A binder at this site had to suit two kinds of chemistry at once. The surface of the target, a Knr4/Smi1-like domain-containing protein from Paenibacillus pini, mixed greasy methionine and phenylalanine side chains with loops rich in charge, and covering the former risked stripping water from the latter. All structures and outcomes here were a model's predictions, plausible but never checked by measurement.

Target sequence: MSNQIVQEASNLIQRIKDRYPAFQGRKATIEDIHQLQEQLKVKLPSWYLELYCSVPLIDAEFYFQEYEAEGDYDGKSCVMIGDIQSILDEGTNFAPGMFLKKEEFIYFATCSHGSGDPIFLNLNSLDEPSVYRVYHDDISMVKVSEKLSEFLNNAIP

Starting binder: SFDYFDSLAAYLRDEERREAFLEEMYRRYEEFEERMERELAGLEGREREDAAFELRVKRLQDVYRYFQESLSEDEAAQ

The predicted pose of the binder on its target:
Amino acid sequence: MSNQIVQEASNLIQRIKDRYPAFQGRKATIEDIHQLQEQLKVKLPSWYLELYCSVPLIDAEFYFQEYEAEGDYDGKSCVMIGDIQSILDEGTNFAPGMFLKKEEFIYFATCSHGSGDPIFLNLNSLDEPSVYRVYHDDISMVKVSEKLSEFLNNAIP
Amino acid sequence: SFDYFDSLAAYLRDEERREAFLEEMYRRYEEFEERMERELAGLEGREREDAAFELRVKRLQDVYRYFQESLSEDEAAQ
Repeated sequence: MSNQIVQEASNLIQRIKDRYPAFQGRKATIEDIHQLQEQLKVKLPSWYLELYCSVPLIDAEFYFQEYEAEGDYDGKSCVMIGDIQSILDEGTNFAPGMFLKKEEFIYFATCSHGSGDPIFLNLNSLDEPSVYRVYHDDISMVKVSEKLSEFLNNAIP
Repeated sequence: SFDYFDSLAAYLRDEERREAFLEEMYRRYEEFEERMERELAGLEGREREDAAFELRVKRLQDVYRYFQESLSEDEAAQ
């Protein structure tokens, strides 16, 4: 039985390695996730533990087509997947994550070539998590993908 | 790049200030939970999901505005 999120993350890592052969990434340990759950005071779903413990997604950097290309502007935004410490810090010490309920929204990545806006997963979706960019200027939340698996599948190494 | 998170972290390093802020944040969370119960009553499925998301965004914006006001007052008192 395959987890679509884990499969798409694994496929993305392979695409990144094909383009950048020196990339390795990092996996979390189960203890890392247990400590994260304890410190955030949340229970994370089983697909989350599987994702971070089985796919070397931490430190991965990739693009997504956020805007239509126009002239010299390609419309792509770059993101970098946060490590476990970043997930904890964004949930406890920094806005907007410290203002969010951790069972509902969990930090995932940062826009790495620009504003530093965080990317959050909305865990309240009826299906799988949806993906949001939160703009620091006005704390607006903009959906960048209906499903995390689609976000990962459409990622551009 | 903007170091917005660094100034927020610096503001909240004072344990007493951080505790006071979190206490008020949780109080506002309770008010929004009551509001959510009322406004989501009778809604189901996607309609309920969409309405709940809107209310969660409003809750975030309310707490963030409170934080911004607190930061401005602290800066003025310096």

This helical, 78-residue minibinder began with no reliable placement on the target. Each mutant was built on the incumbent, the best design up to that point, and compared with it.

## Mutant 1: positions 64 and 67

With phenylalanine in place of Tyr64 and methionine in place of Phe67, the binder was predicted to bind more weakly. These swaps removed a hydroxyl and an aromatic ring from its third helix. Neither design docked convincingly, so contacts could not explain the difference.

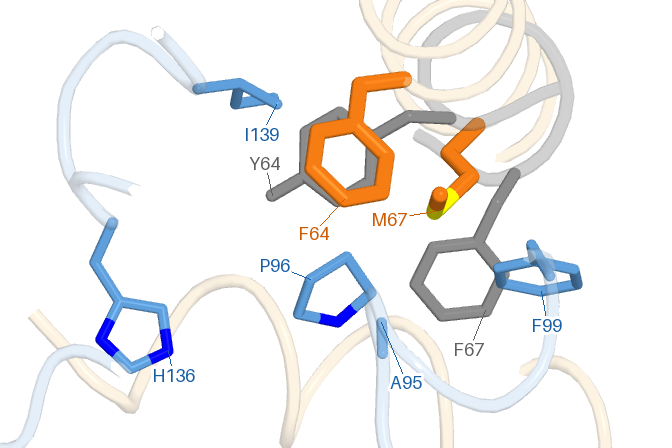
The swaps at binder positions 64 and 67 near target Ala95, Phe99 and Ile139, with old side chains gray, new ones orange and target residues blue. Only one of the repeated predictions is pictured each time, with dashes for its possible hydrogen bonds; the text goes by what most predictions agree on, which may be fewer bonds.

## Mutant 2: positions 2 and 29

For leucine in place of Phe2 and serine in place of Tyr29, the predicted binding verdict was a decline. The first and second helices each lost a ring, but again there was no dependable pose to interpret.

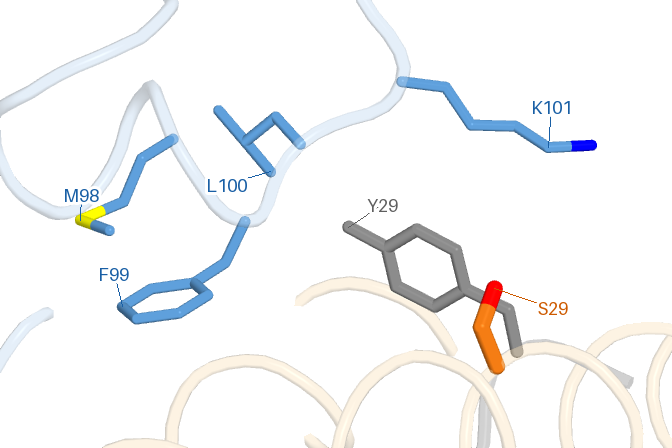
Serine in place of binder Tyr29, with target Met98, Phe99, Leu100 and Lys101.

## Mutant 3: position 8

The model said that proline in place of Leu8 greatly strengthened the interface. A credible pose appeared, with this first-helix proline resting against the target's Met98 and Phe99. Proline lacks a backbone NH and often disrupts helices, so it may have reshaped this stretch as well as supplying a compact nonpolar surface. This mutant became the incumbent.

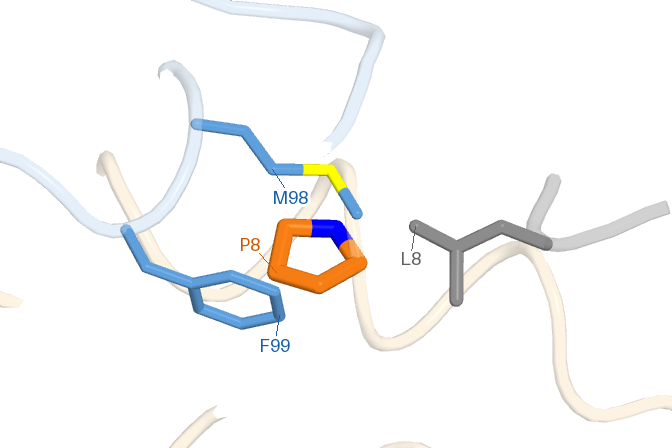
Proline in place of binder Leu8 beside target Met98 and Phe99, with the old binder laid onto the new pose.

## Mutant 4: positions 11 and 53

The variant with glutamate in place of Tyr11 and asparagine in place of Phe53 underperformed the incumbent in predicted binding. Tyr11 had touched the target's Met98 and hydrogen-bonded to its Asn93 backbone, whereas glutamate made no lasting contact. Phe53, in the third helix, had lain against target Phe105, Tyr132 and Met141; asparagine instead hydrogen-bonded to target Asn122 and Tyr132. Those bonds apparently could not repay the lost packing, although either swap might have caused the decline.

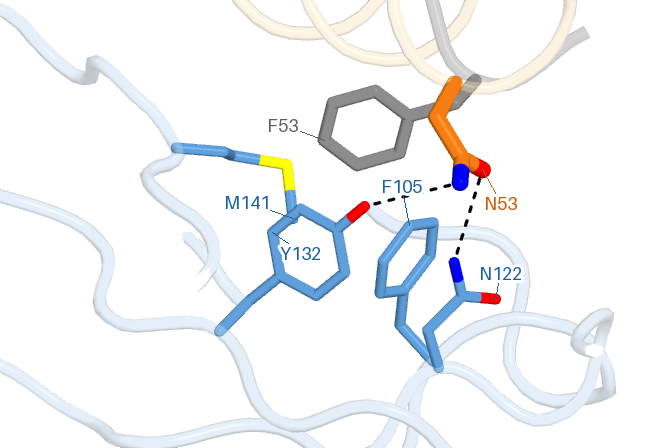
Asparagine in place of binder Phe53, with target Phe105, Asn122, Tyr132 and Met141.

## Mutant 5: positions 53 and 59

With tyrosine in place of Phe53 and lysine in place of Arg59, the binder was expected to bind far more weakly. The pose became unreliable. Arg59, also in the third helix, had formed a salt bridge with target Glu104 while lying against the like-charged Lys101. Both swaps were conservative, and this pairing could not separate their effects.

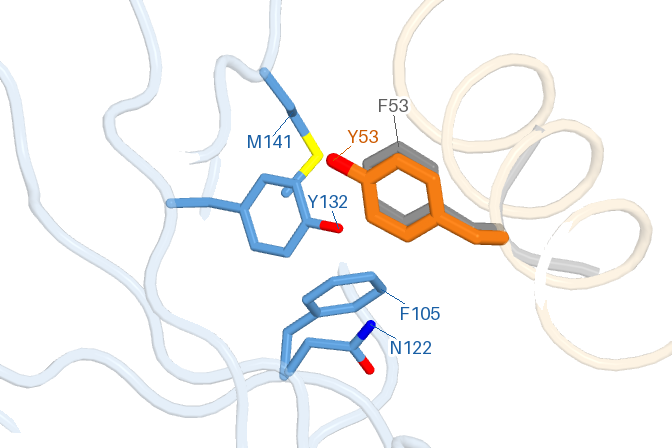
Tyrosine in place of binder Phe53 near target Phe105, Tyr132 and Met141, with the variant laid onto the earlier pose.

## Mutant 6: position 59

For tyrosine in place of Arg59, the computed binding verdict was much worse. The neutral ring could not replace the salt bridge to target Glu104 and found no stable partner. The binder's Tyr29, Phe53 and Leu60 also lost contacts, suggesting that the arginine helped seat the wider interface.

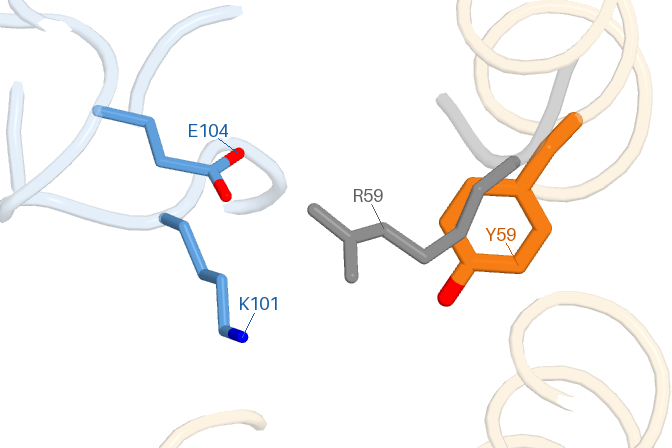
Tyrosine in place of binder Arg59, with target Lys101 and Glu104.

## Mutant 7: positions 31 and 56

According to the model, lysine in place of Glu31 and glutamate in place of Arg56 severely weakened the interface. Position 31, in the second helix, made no persistent contact either way. Arg56, in the third, had packed against target Glu104, Phe105 and Asn124 and formed a salt bridge with Glu104. Its replacement put one negative charge beside another, the likelier cause, though not an isolated one.

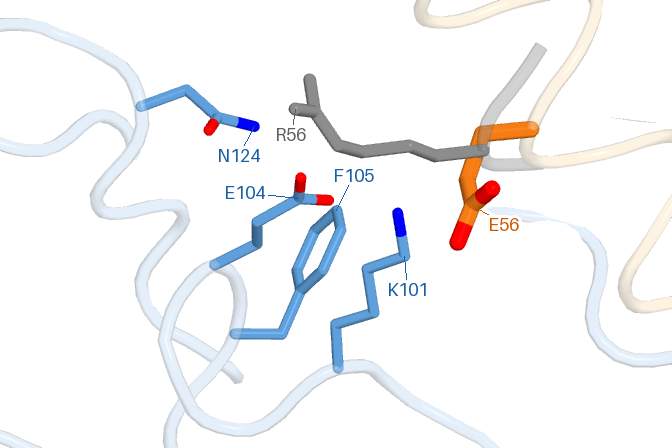
Glutamate in place of binder Arg56, with target Lys101, Glu104, Phe105 and Asn124.

## Mutant 8: positions 45 and 53

The variant with phenylalanine in place of Gly45 and glutamate in place of Phe53 fell far below the incumbent in predicted binding. No trustworthy pose remained. Gly45, in a loop, had only grazed target Leu126. Pressing a carboxylate onto the largely nonpolar patch under Phe53 was probably costly, but the bulky loop swap could also have contributed.

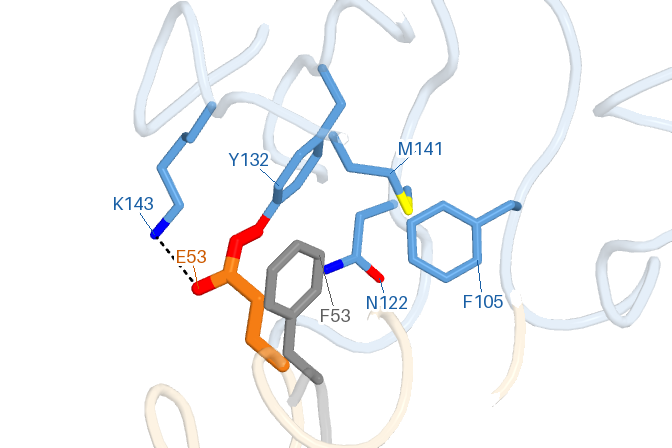
Glutamate in place of binder Phe53, with target Phe105, Tyr132, Met141 and Lys143.

## Mutant 9: positions 7 and 56

With glutamate in place of both Ser7 and Arg56, the binder was predicted to bind much more weakly. It no longer docked reliably. Ser7, in the first helix, had hydrogen-bonded to the backbone of target Thr92. The charge reversal at 56 had now accompanied two large declines, pointing again to target Glu104 while leaving the serine's importance unsettled.

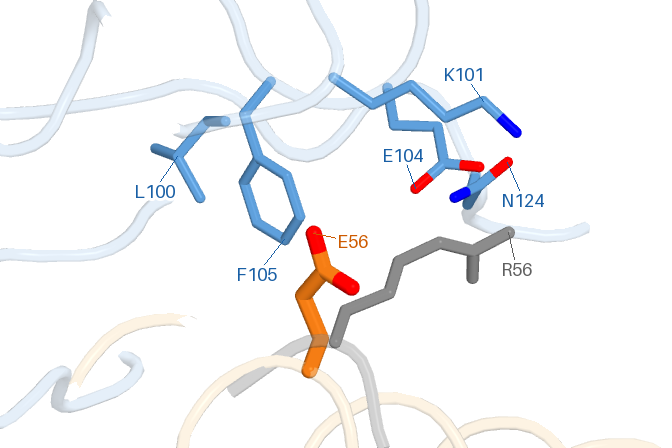
Glutamate in place of binder Arg56, with target Leu100, Lys101, Glu104, Phe105 and Asn124.

## Mutant 10: position 49

For alanine in place of Glu49, the modelled binding verdict was worse. This third-helix glutamate had packed against target Ser125 and hydrogen-bonded to both that serine and the Leu126 backbone. Alanine merely brushed Leu126, suggesting that this loop rewarded a side chain able to reach it and accept hydrogen bonds.

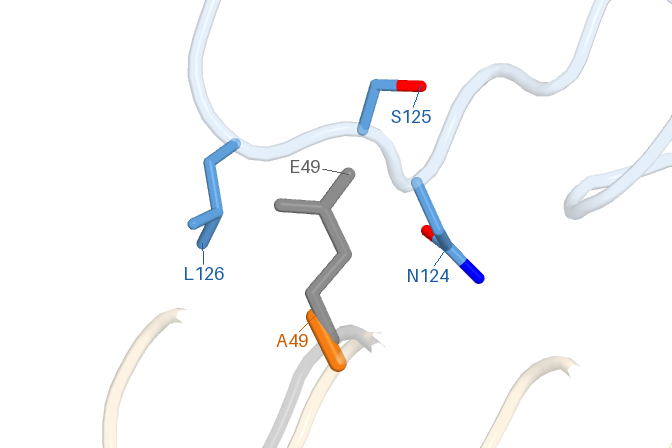
Alanine in place of binder Glu49, with target Asn124, Ser125 and Leu126.

## Mutant 11: position 8

The model indicated that valine in place of Pro8 sharply weakened the interface. The pose that had set proline against target Met98 and Phe99 became uncertain. Since neither leucine nor the smaller valine supported it, proline's ring shape or backbone constraint probably mattered more than greasiness alone.

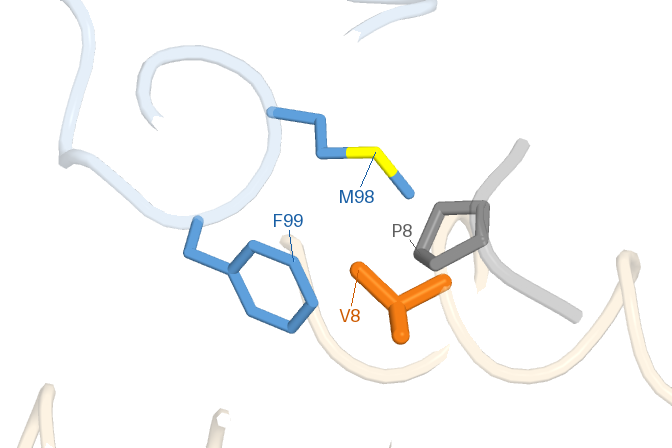
Valine in place of binder Pro8, with target Met98 and Phe99.

## Mutant 12: positions 45 and 64

The variant with leucine in place of Gly45 and phenylalanine in place of Tyr64 roughly matched the incumbent in predicted binding. Leucine packed against target Leu126, but the binder's neighboring Arg46 lost its salt bridge to target Glu146 and moved away from the like-charged Lys143. Phenylalanine kept tyrosine's packing on target Ala95, Phe99 and Ile139, so the hydroxyl seemed dispensable here. Neither swap was kept.

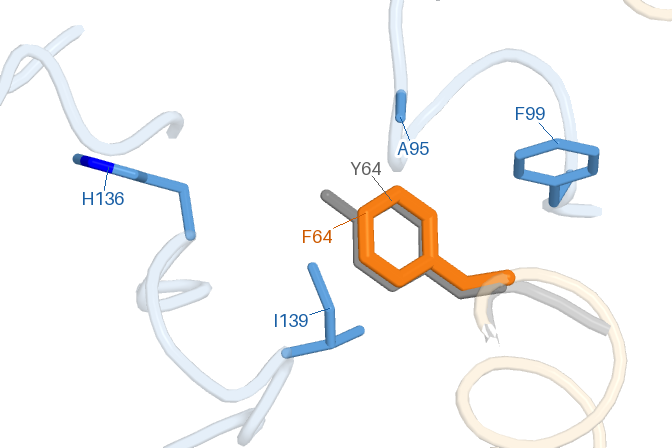
Phenylalanine in place of binder Tyr64, with target Ala95, Phe99, His136 and Ile139.

## Mutant 13: position 59

With lysine in place of Arg59, the binder was expected to bind far more weakly. The pose was lost despite the conserved charge. Arginine's longer reach and flat guanidinium group may have engaged target Glu104 in a way neither lysine nor tyrosine could. This swap alone could account for mutant 5, leaving tyrosine at 53 unjudged.

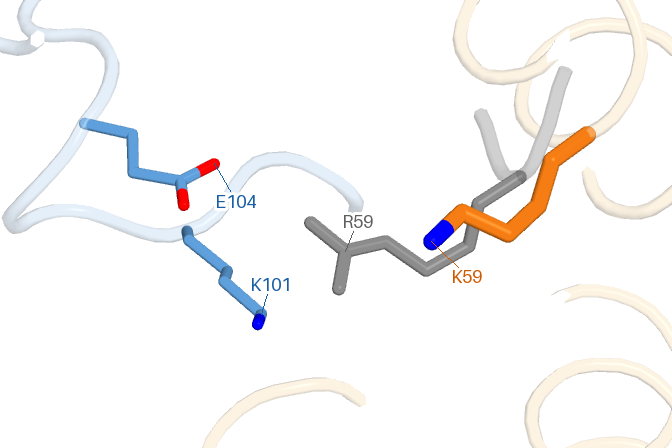
Lysine in place of binder Arg59, with target Lys101 and Glu104.

## Mutant 14: positions 60 and 63

For alanine in place of Leu60 and leucine in place of Val63, the predicted binding verdict was an improvement. Yet both third-helix positions touched less. Leu60 had contacted target Pro96, Phe99, Leu100, Ile139 and Met141, of which alanine kept Phe99 and Ile139. Leu63 only skimmed Phe99, where valine had packed.

Elsewhere, binder Tyr4 gained a hydrogen bond to target Glu103, and binder Tyr64 reached the target's Asp138 and hydrogen-bonded to its His136 backbone. Binder Arg59 left the like-charged target Lys101, while binder Tyr29 lost its bond to the target's Phe99 backbone. Less bulk at 60 may have let the helix settle differently, but neither swap was tested alone. Both passed into the new incumbent.

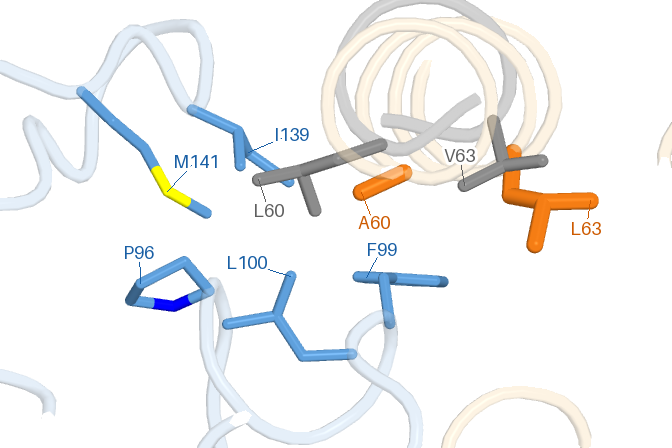
Alanine in place of binder Leu60 and leucine in place of Val63, with target Pro96, Phe99, Leu100, Ile139 and Met141.

## Mutant 15: position 2

The model said that aspartate in place of Phe2 left the interface about as strong as before. Neither side chain made lasting contact with the target, which probably explained the tolerance. Binder Tyr4 lost its hydrogen bond to target Glu103 at no evident cost. The incumbent stayed.

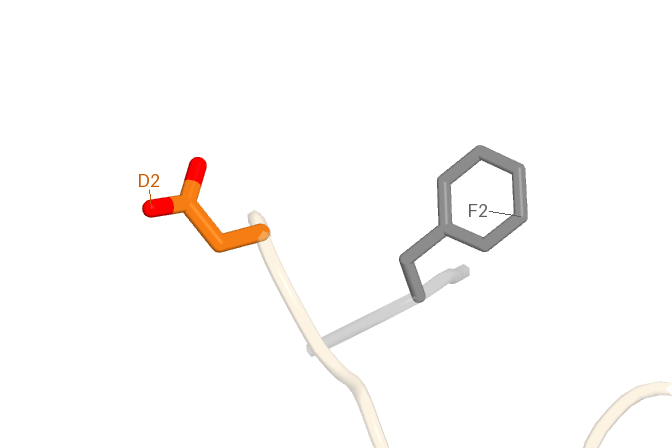
Aspartate in place of binder Phe2, with the old binder laid onto the new pose and no target residue near enough to draw.

## Mutant 16: positions 11 and 64

The variant with phenylalanine in place of Tyr11 and proline in place of Tyr64 trailed the incumbent badly in predicted binding. No credible pose survived. Phenylalanine lacked the hydroxyl that presumably bonded to the target's Asn93 backbone. Proline removed the ring covering target Ala95, Phe99, Asp138 and Ile139, and may have kinked the third helix. Their separate effects remained unknown.

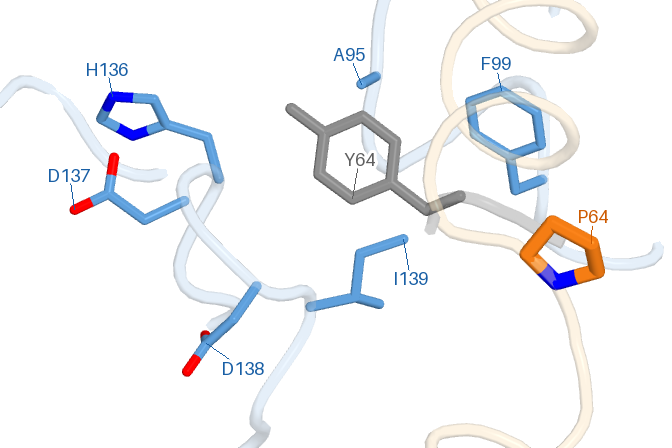
Proline in place of binder Tyr64 near target Ala95, Phe99, His136 and Ile139, with the variant laid onto the earlier pose.

## What the target favored

The best design was mutant 14, carrying Pro8, Ala60 and Leu63. It had a confidently modelled interface and was predicted to bind far better than the start.

Final binder: SFDYFDSPAAYLRDEERREAFLEEMYRRYEEFEERMERELAGLEGREREDAAFELRVKRAQDLYRYFQESLSEDEAAQ

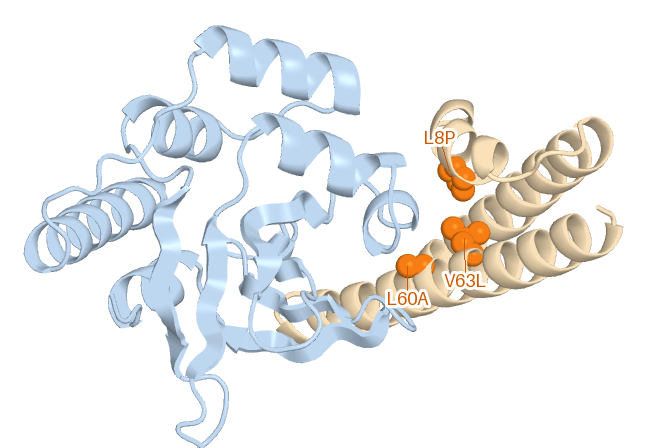
The final complex, with the target pale blue, the binder pale orange and side chains that differ from the start as orange spheres.

The predictions favored nonpolar cover for the target's Met98 and Phe99, with proline specifically at binder position 8, supported by Tyr11 and Phe67. Along the binder's third helix, they favored an aromatic ring at 64 over target Ala95, Phe99 and Ile139, and a small residue at 60 paired with leucine at 63. Phenylalanine at 53 appeared to suit target Phe105, Tyr132 and Met141, although it was never changed alone.

Among the polar contacts, the predictions favored arginines at binder positions 56 and 59 facing target Glu104, and a hydrogen-bond acceptor such as glutamate at 49 for target Ser125 and Leu126. They argued against leucine or valine at 8, lysine or tyrosine at 59, and alanine at 49. Less directly, from paired swaps, they discouraged negative charge at 56, asparagine or glutamate at 53, and proline at 64.